# Tuning a nanobody against an EVE domain-containing protein

The target is an EVE domain-containing protein from Streptomyces.

Target sequence: MTIVQNWIYCLRPAQTLMDGELATKEWVSALSETLPDRELCLAARRYMEPGDRVWFYFATPVREIAALAEVRSAPYELPGGSGPRWKVAVALDPHATSALCDQPVPLVALANQHPQGVFRATAADLALLEAHAGLRRERAA

Starting nanobody, numbered sequentially along its chain: DVQLVESGGGLVQPGGSLRLSCAASESISSIRVMAWYRQGPGEQRELVAVIRSTGRTAYADSVKGRFTISRDNAKNMVYLLMSNLRPEDTAVYYCNRNINGPWGQGTQVTVSS

A model of the two together, with the target as the first chain:
Amino acid sequence: MTIVQNWIYCLRPAQTLMDGELATKEWVSALSETLPDRELCLAARRYMEPGDRVWFYFATPVREIAALAEVRSAPYELPGGSGPRWKVAVALDPHATSALCDQPVPLVALANQHPQGVFRATAADLALLEAHAGLRRERAA
Amino acid sequence: DVQLVESGGGLVQPGGSLRLSCAASESISSIRVMAWYRQGPGEQRELVAVIRSTGRTAYADSVKGRFTISRDNAKNMVYLLMSNLRPEDTAVYYCNRNINGPWGQGTQVTVSS
Repeated sequence: MTIVQNWIYCLRPAQTLMDGELATKEWVSALSETLPDRELCLAARRYMEPGDRVWFYFATPVREIAALAEVRSAPYELPGGSGPRWKVAVALDPHATSALCDQPVPLVALANQHPQGVFRATAADLALLEAHAGLRRERAA
Repeated sequence: DVQLVESGGGLVQPGGSLRLSCAASESISSIRVMAWYRQGPGEQRELVAVIRSTGRTAYADSVKGRFTISRDNAKNMVYLLMSNLRPEDTAVYYCNRNINGPWGQGTQVTVSS
């Protein structure tokens, strides 16, 4: 039985994703609605697996989780000697992201009041996130 | 099925300006996102700018500060004002709500000295 991991992925307002896309709430939301099958390239944790979920936390001044993506690749490394950097392809979930943009999960509702980097969601935070995203939980018995 | 007709393209020198227009066959007032895309020679179609029904906008990093998207719901029009044009802005420009919809012919923008 494979358990889907749920990652909270922190994005800063001026950050650019690995594929050059802006990491703002407005641009990520626009991508999900206008390019729904588009895969984005993220810096990865080595233990991310295809099917994992990535919940985007937009840092100060936004301070909200307002987008969801699914990991579509195993972590891979770029060739060319820039030093090792693990990457994954993710696909934005247009329906969940639309629901989250309408009713985002604010920082004050999360267990971790100082989110940074990439970390696993707690069970309590995940329940809240899924409710806001309009998700039906799908887990192996 | 919404029909979209792009116009306003042309040949312009670097640093110049153009205003593109997108005429919709149906009301756009309930359409959540309208967008401009472009496709350069030998390139894939890329998202350039979006405008939401709320009036909020977002731009690709390569055009931010130079391009302005606007919408006129009463006229069923979406516009792209392009200023300080560069040769890399050369592309066919398309208006649509998402990349999976039917495409119009687009409007050619050529920035050449």

Every structure here is computed, and every statement about binding is a prediction, not a measurement.

## 1. A58F

The binder's Ala58, in CDR2, rests against the target's Glu26 and Trp27. What happens when it grows into phenylalanine?

Result: Predicted affinity is far lower, and no reliable binding pose emerges. The ring probably lacks room against the target helix. The starting design remains the parent, the best design so far, on which each mutant is built.

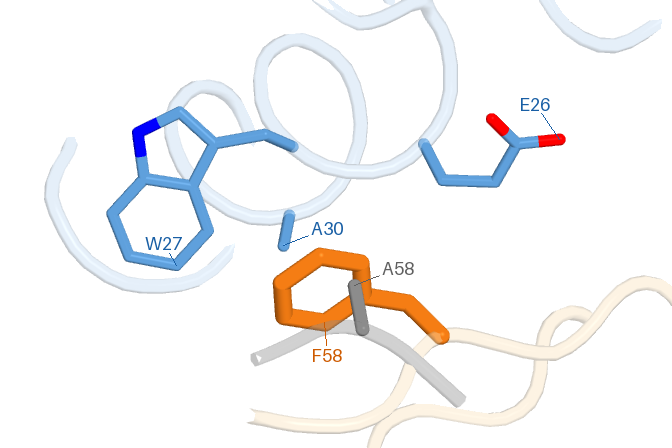
A58F, with the old side chain in gray, the new one in orange, and target residues Glu26, Trp27 and Ala30 in blue. In every panel, a dashed line is a polar contact in that particular model; a bond that most other predictions lack is treated as absent in the text.

## 2. R52G/Y59E

In CDR2, Arg52 forms a hydrogen bond with target Ser29 and a salt bridge with target Glu33, while Tyr59 grazes target Trp27. How do glycine and glutamate compare?

Result: The mutant has much lower predicted affinity and cannot be placed with confidence. Losing the arginine's polar bonds is a plausible cause, though Y59E may contribute. The parent stays.

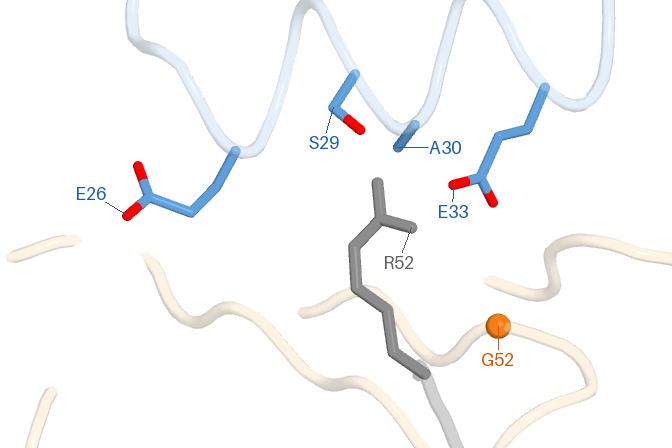
R52G beside target Glu26, Ser29, Ala30 and Glu33.

## 3. N100K

Asn100, in CDR3, only brushes the target's Pro36 and Asp37. What does a positively charged lysine do here?

Result: Predicted affinity is about the same, and the swap is not kept. Lys100 forms a salt bridge with target Asp37, but the cost of shedding water and restraining a flexible side chain may cancel the gain.

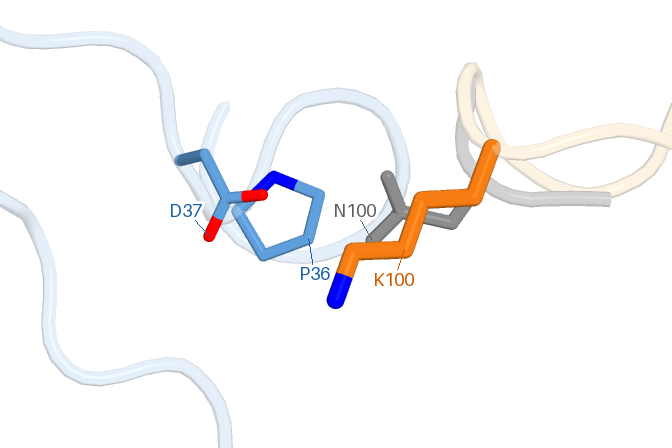
N100K near target Pro36 and Asp37.

## 4. N98D/N100S

In CDR3, Asn98 lies against target Thr34, and Asn100 skims target Pro36 and Asp37. What if they become aspartate and serine?

Result: Predicted affinity falls steeply, with no dependable pose, so both swaps are dropped. A negative charge near target Glu33 could be unfavorable, but neither swap is tested alone.

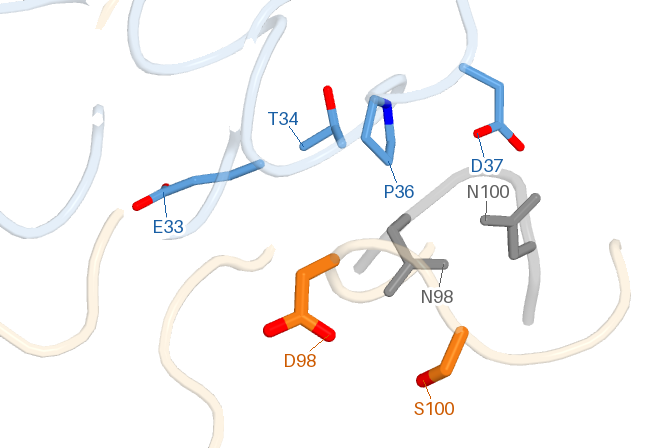
N98D/N100S with target Glu33, Thr34, Pro36 and Asp37.

## 5. V33Q

Val33, in CDR1, sits against the target's Glu33. How does a longer, polar glutamine fare?

Result: This mutant is far below the parent in predicted affinity and is set aside. Its pose is uncertain. The site may prefer a compact, branched hydrocarbon to an amide that needs hydrogen-bond partners.

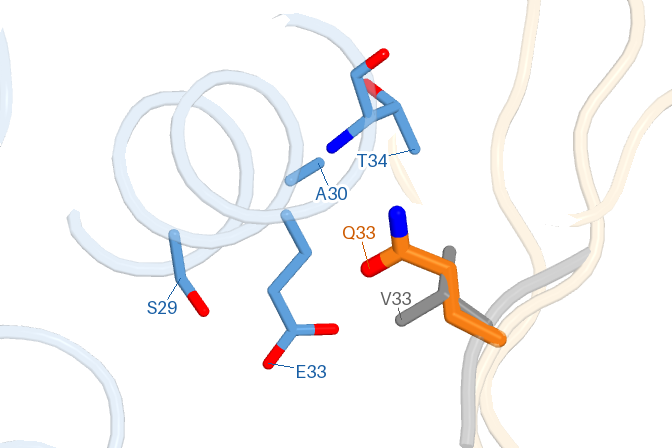
V33Q overlaid on the parent's pose, with target Ser29, Ala30, Glu33 and Thr34.

## 6. Y59F/I99A

The binder's Tyr59 lightly touches target Trp27. Ile99, in CDR3, leans on target Leu35 and shares a backbone-to-backbone hydrogen bond with target Thr34. What follows from trimming both side chains?

Result: Predicted affinity is higher, and this mutant becomes the parent. Ala99 keeps both interactions, and Phe59 grazes target Leu22 and Trp27. The backbone bond evidently needs no large side chain, but such similar contacts do not explain the gain or show which swap supplies it.

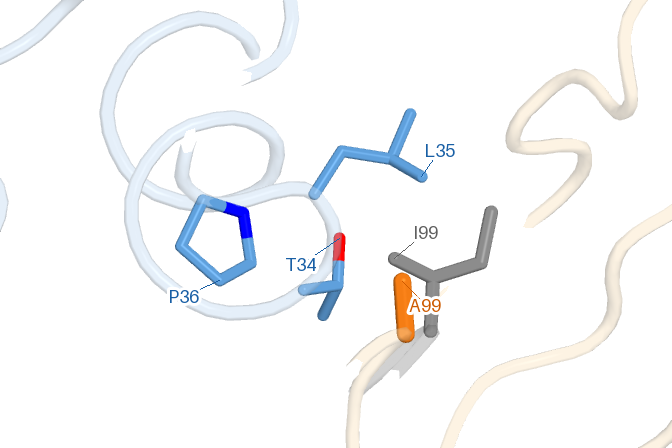
I99A beside target Thr34, Leu35 and Pro36.

## 7. N98Y/N100M

The binder's Asn98 contacts target Thr34, with Asn100 at the edge of target Pro36 and Asp37. What is the effect of the larger tyrosine and methionine?

Result: Much lower predicted affinity and an unresolved pose leave the parent in place. Tyrosine may crowd the area around target Thr34, although methionine could also be responsible.

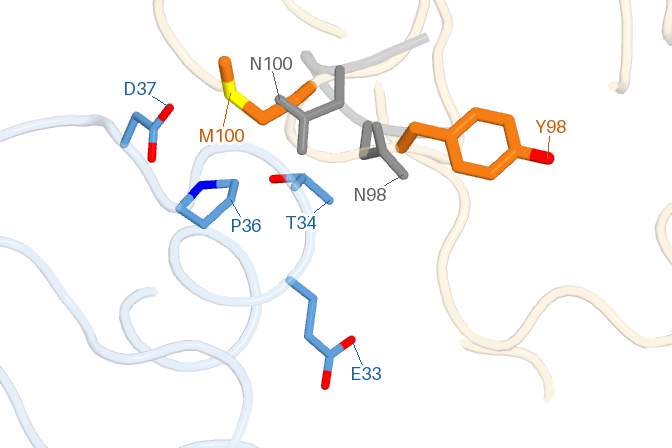
N98Y/N100M near target Glu33, Thr34, Pro36 and Asp37.

## 8. G101A

Gly101, in CDR3, has no lasting contact with the target. Does adding a methyl group change anything?

Result: Predicted affinity rises, and G101A joins the parent. Ala101 makes no steady contact either, so the effect seems indirect. Alanine allows fewer backbone conformations than glycine and may help hold the loop in its binding shape.

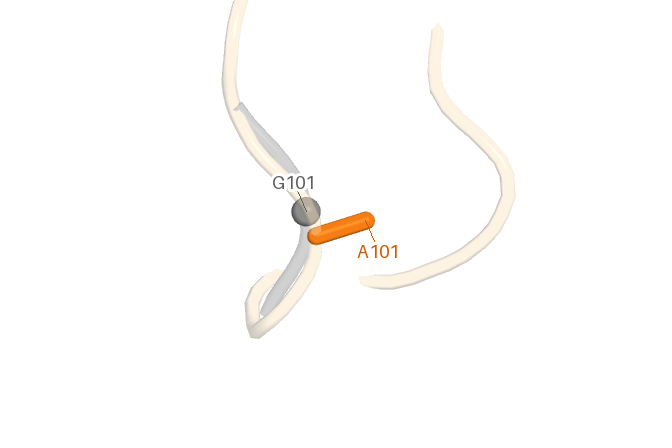
G101A, with no target residue close enough to draw.

## 9. R97S

Arg97, in CDR3, makes only glancing contact with target Glu33 and Thr34. What happens with a small serine in its place?

Result: Predicted affinity is far lower, so arginine stays. Ser97 has the same faint contacts, but the interface shifts elsewhere. Binder Leu47 and Asn98 lose their packing against target Thr34, Ala99 loses its backbone bond to that residue, and Asn98 now meets target Glu33. Arg97 probably supports the arrangement that lets other residues grip the target.

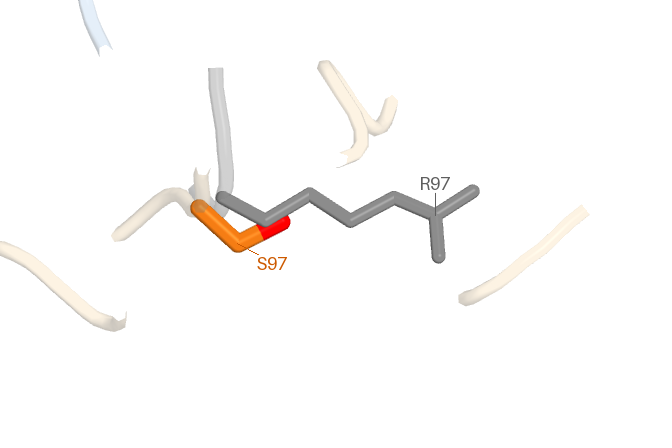
R97S, with no target residue within drawing range.

## 10. N100M

The binder's Asn100 scarcely reaches target Pro36 and Asp37. How does methionine do as the only swap?

Result: The mutant is discarded, with predicted affinity far below the parent's. Met100 does pack against target Pro36, so the contacts do not explain the loss. Since lysine is tolerated, this position may prefer a polar side chain. Methionine might also account for the drop with N98Y/N100M.

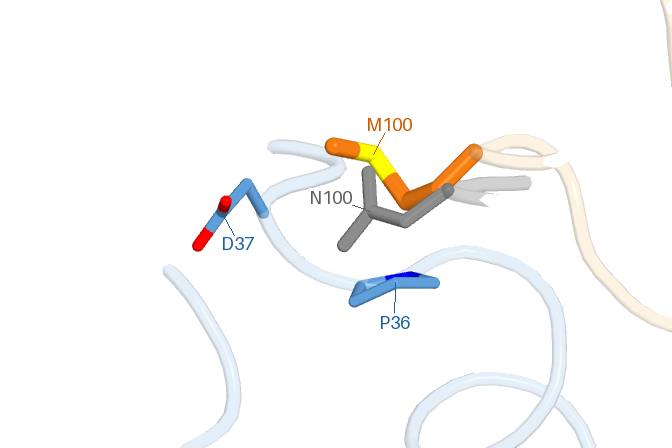
N100M beside target Pro36 and Asp37.

## 11. F59V

Phe59, in CDR2, brushes the target's Leu22 and Trp27. Does exchanging its ring for valine matter?

Result: Predicted affinity hardly moves, and the parent keeps Phe59. Val59 makes the same light contacts, suggesting that the ring contributes little.

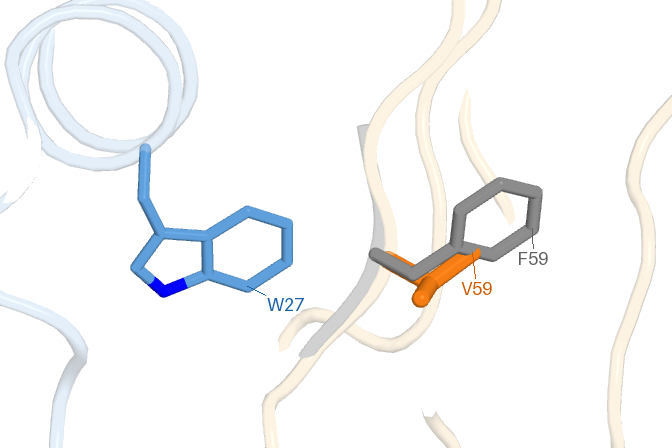
F59V near target Trp27.

## 12. V33I/F59Y/N98S/A99E

The binder's Val33 rests on target Glu33, Phe59 grazes target Leu22 and Trp27, and Asn98 meets target Thr34. Binder Ala99 bonds to the backbone of that threonine and touches target Leu35. What do four swaps together bring?

Result: Predicted affinity is higher, making this the new parent. Ile33 packs against target Ala30, Glu33 and Thr34. Tyr59 keeps the same faint contacts, and binder Ser98 only skims target Glu33, Thr34 and Pro36. Glu99 retains alanine's interactions, adds packing against target Pro36 and Asp37, and hydrogen-bonds to the backbone of target Asp37 and Arg38.

Backbone NH groups are good partners for a carboxylate, which may offset the like charge of nearby Asp37. These bonds and the wider reach of Ile33 are plausible contributors, but no swap can be credited individually.

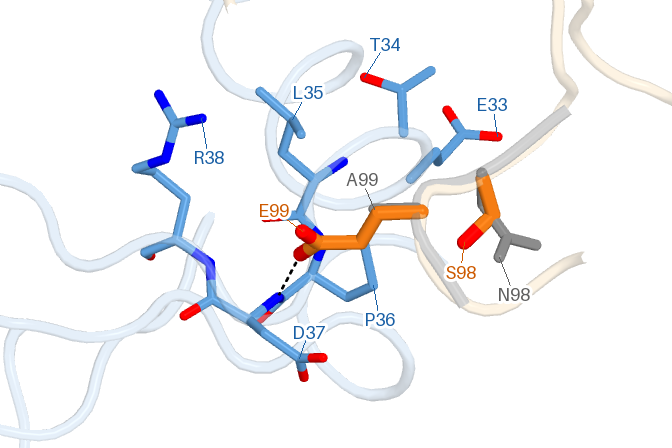
A99E and N98S along the target stretch from Glu33 to Arg38.

## 13. R32G/V50I

Arg32, in CDR1, began with a salt bridge to target Glu33 and a hydrogen bond to target Ser98, but now only grazes those residues and target Asp102. Val50, in CDR2, sits on target Ala30. How do glycine and isoleucine fare?

Result: Predicted affinity is essentially unchanged, and neither swap is carried forward. Gly32 has no steady contact, while Ile50 still meets target Ala30. Arg32 seems dispensable in this parent, although opposing effects of the two swaps could cancel.

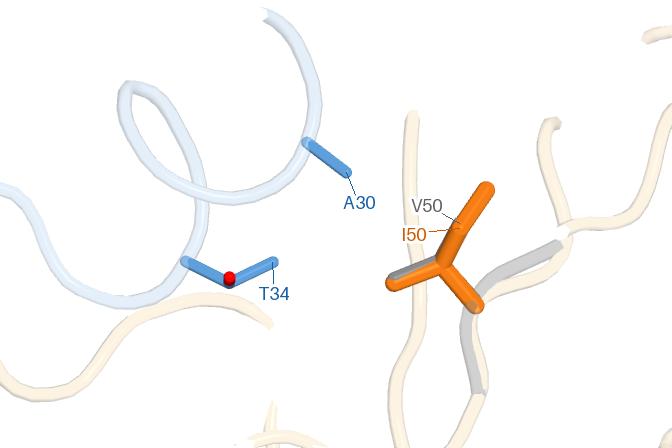
V50I with target Ala30 and Thr34.

## 14. I33L/R52M/T54S/E99I

The binder's Ile33 covers target Ala30, Glu33 and Thr34, and Arg52 bonds to target Ser29 and Glu33. Thr54, in CDR2, has no stable contact, while Glu99 runs along the target from Thr34 to Arg38. What happens when all four change?

Result: Predicted affinity is much lower, no trustworthy pose is found, and the parent stands. Methionine and isoleucine cannot make the side-chain hydrogen bonds of Arg52 and Glu99. That is a likely cause, though the four effects cannot be separated.

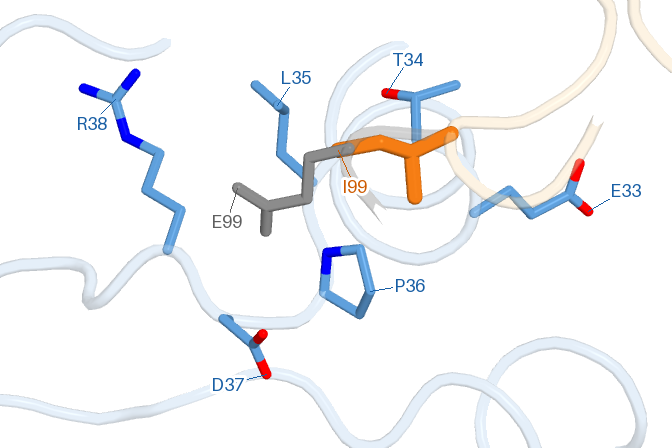
E99I beside target residues Glu33 through Arg38.

## 15. S29A

The binder's Ser29, in CDR1, makes no consistent contact with the target. What does removing its hydroxyl do?

Result: Predicted affinity stays level, and the swap is not adopted. Ala29 also lacks a steady contact, so the hydroxyl probably matters little to the interface.

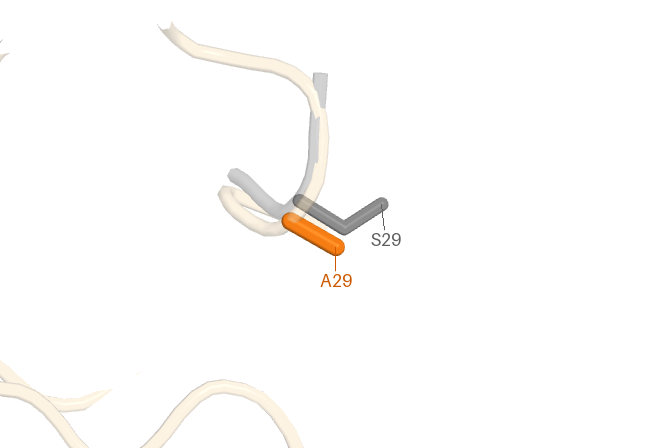
S29A in the binder, with no target residue near enough to show.

## The overall best design

Mutant 12 is the best design, with predicted affinity far higher than the start and a confidently modelled interface. Its net swaps are V33I/N98S/I99E/G101A, as position 59 has returned to tyrosine.

Final sequence: DVQLVESGGGLVQPGGSLRLSCAASESISSIRIMAWYRQGPGEQRELVAVIRSTGRTAYADSVKGRFTISRDNAKNMVYLLMSNLRPEDTAVYYCNRSENAPWGQGTQVTVSS

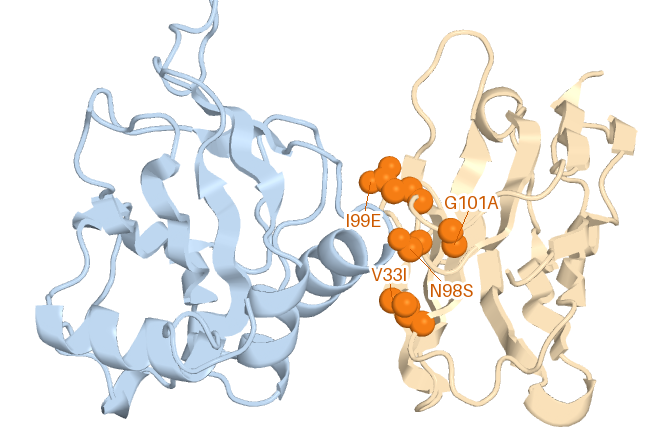
The whole final complex, with the target in pale blue, the binder in pale orange, and side chains that differ from the start as orange spheres.

## What this target wants from a binder

The predictions favor nonpolar packing along the target helix from Glu26 to Thr34. Binder Ile33, Ala35, Leu47 and Val50 supply much of it, with small Ala58 and Ala60 against target Trp27. Positive side chains complement the helix's acids: Arg52 pairs with target Glu33, and Arg56 with target Glu26.

Where the helix gives way to a loop, the favored design hydrogen-bonds to the target's backbone. Framework Tyr37 bonds to target Thr34, and binder Glu99 to target Thr34, Asp37 and Arg38. Framework Arg45 adds a hydrogen bond with target Arg38. Within CDR3, the predictions also favor Arg97 and Ala101, probably for loop shape, and a polar residue at 100.

The single swaps to avoid in the binder are a bulky ring at 58, glutamine at 33, serine at 97 and methionine at 100. Removing Arg52 or placing aspartate or tyrosine at 98 also looks risky, though that evidence comes only from combined swaps. Binder positions 29 and 59 appear more forgiving.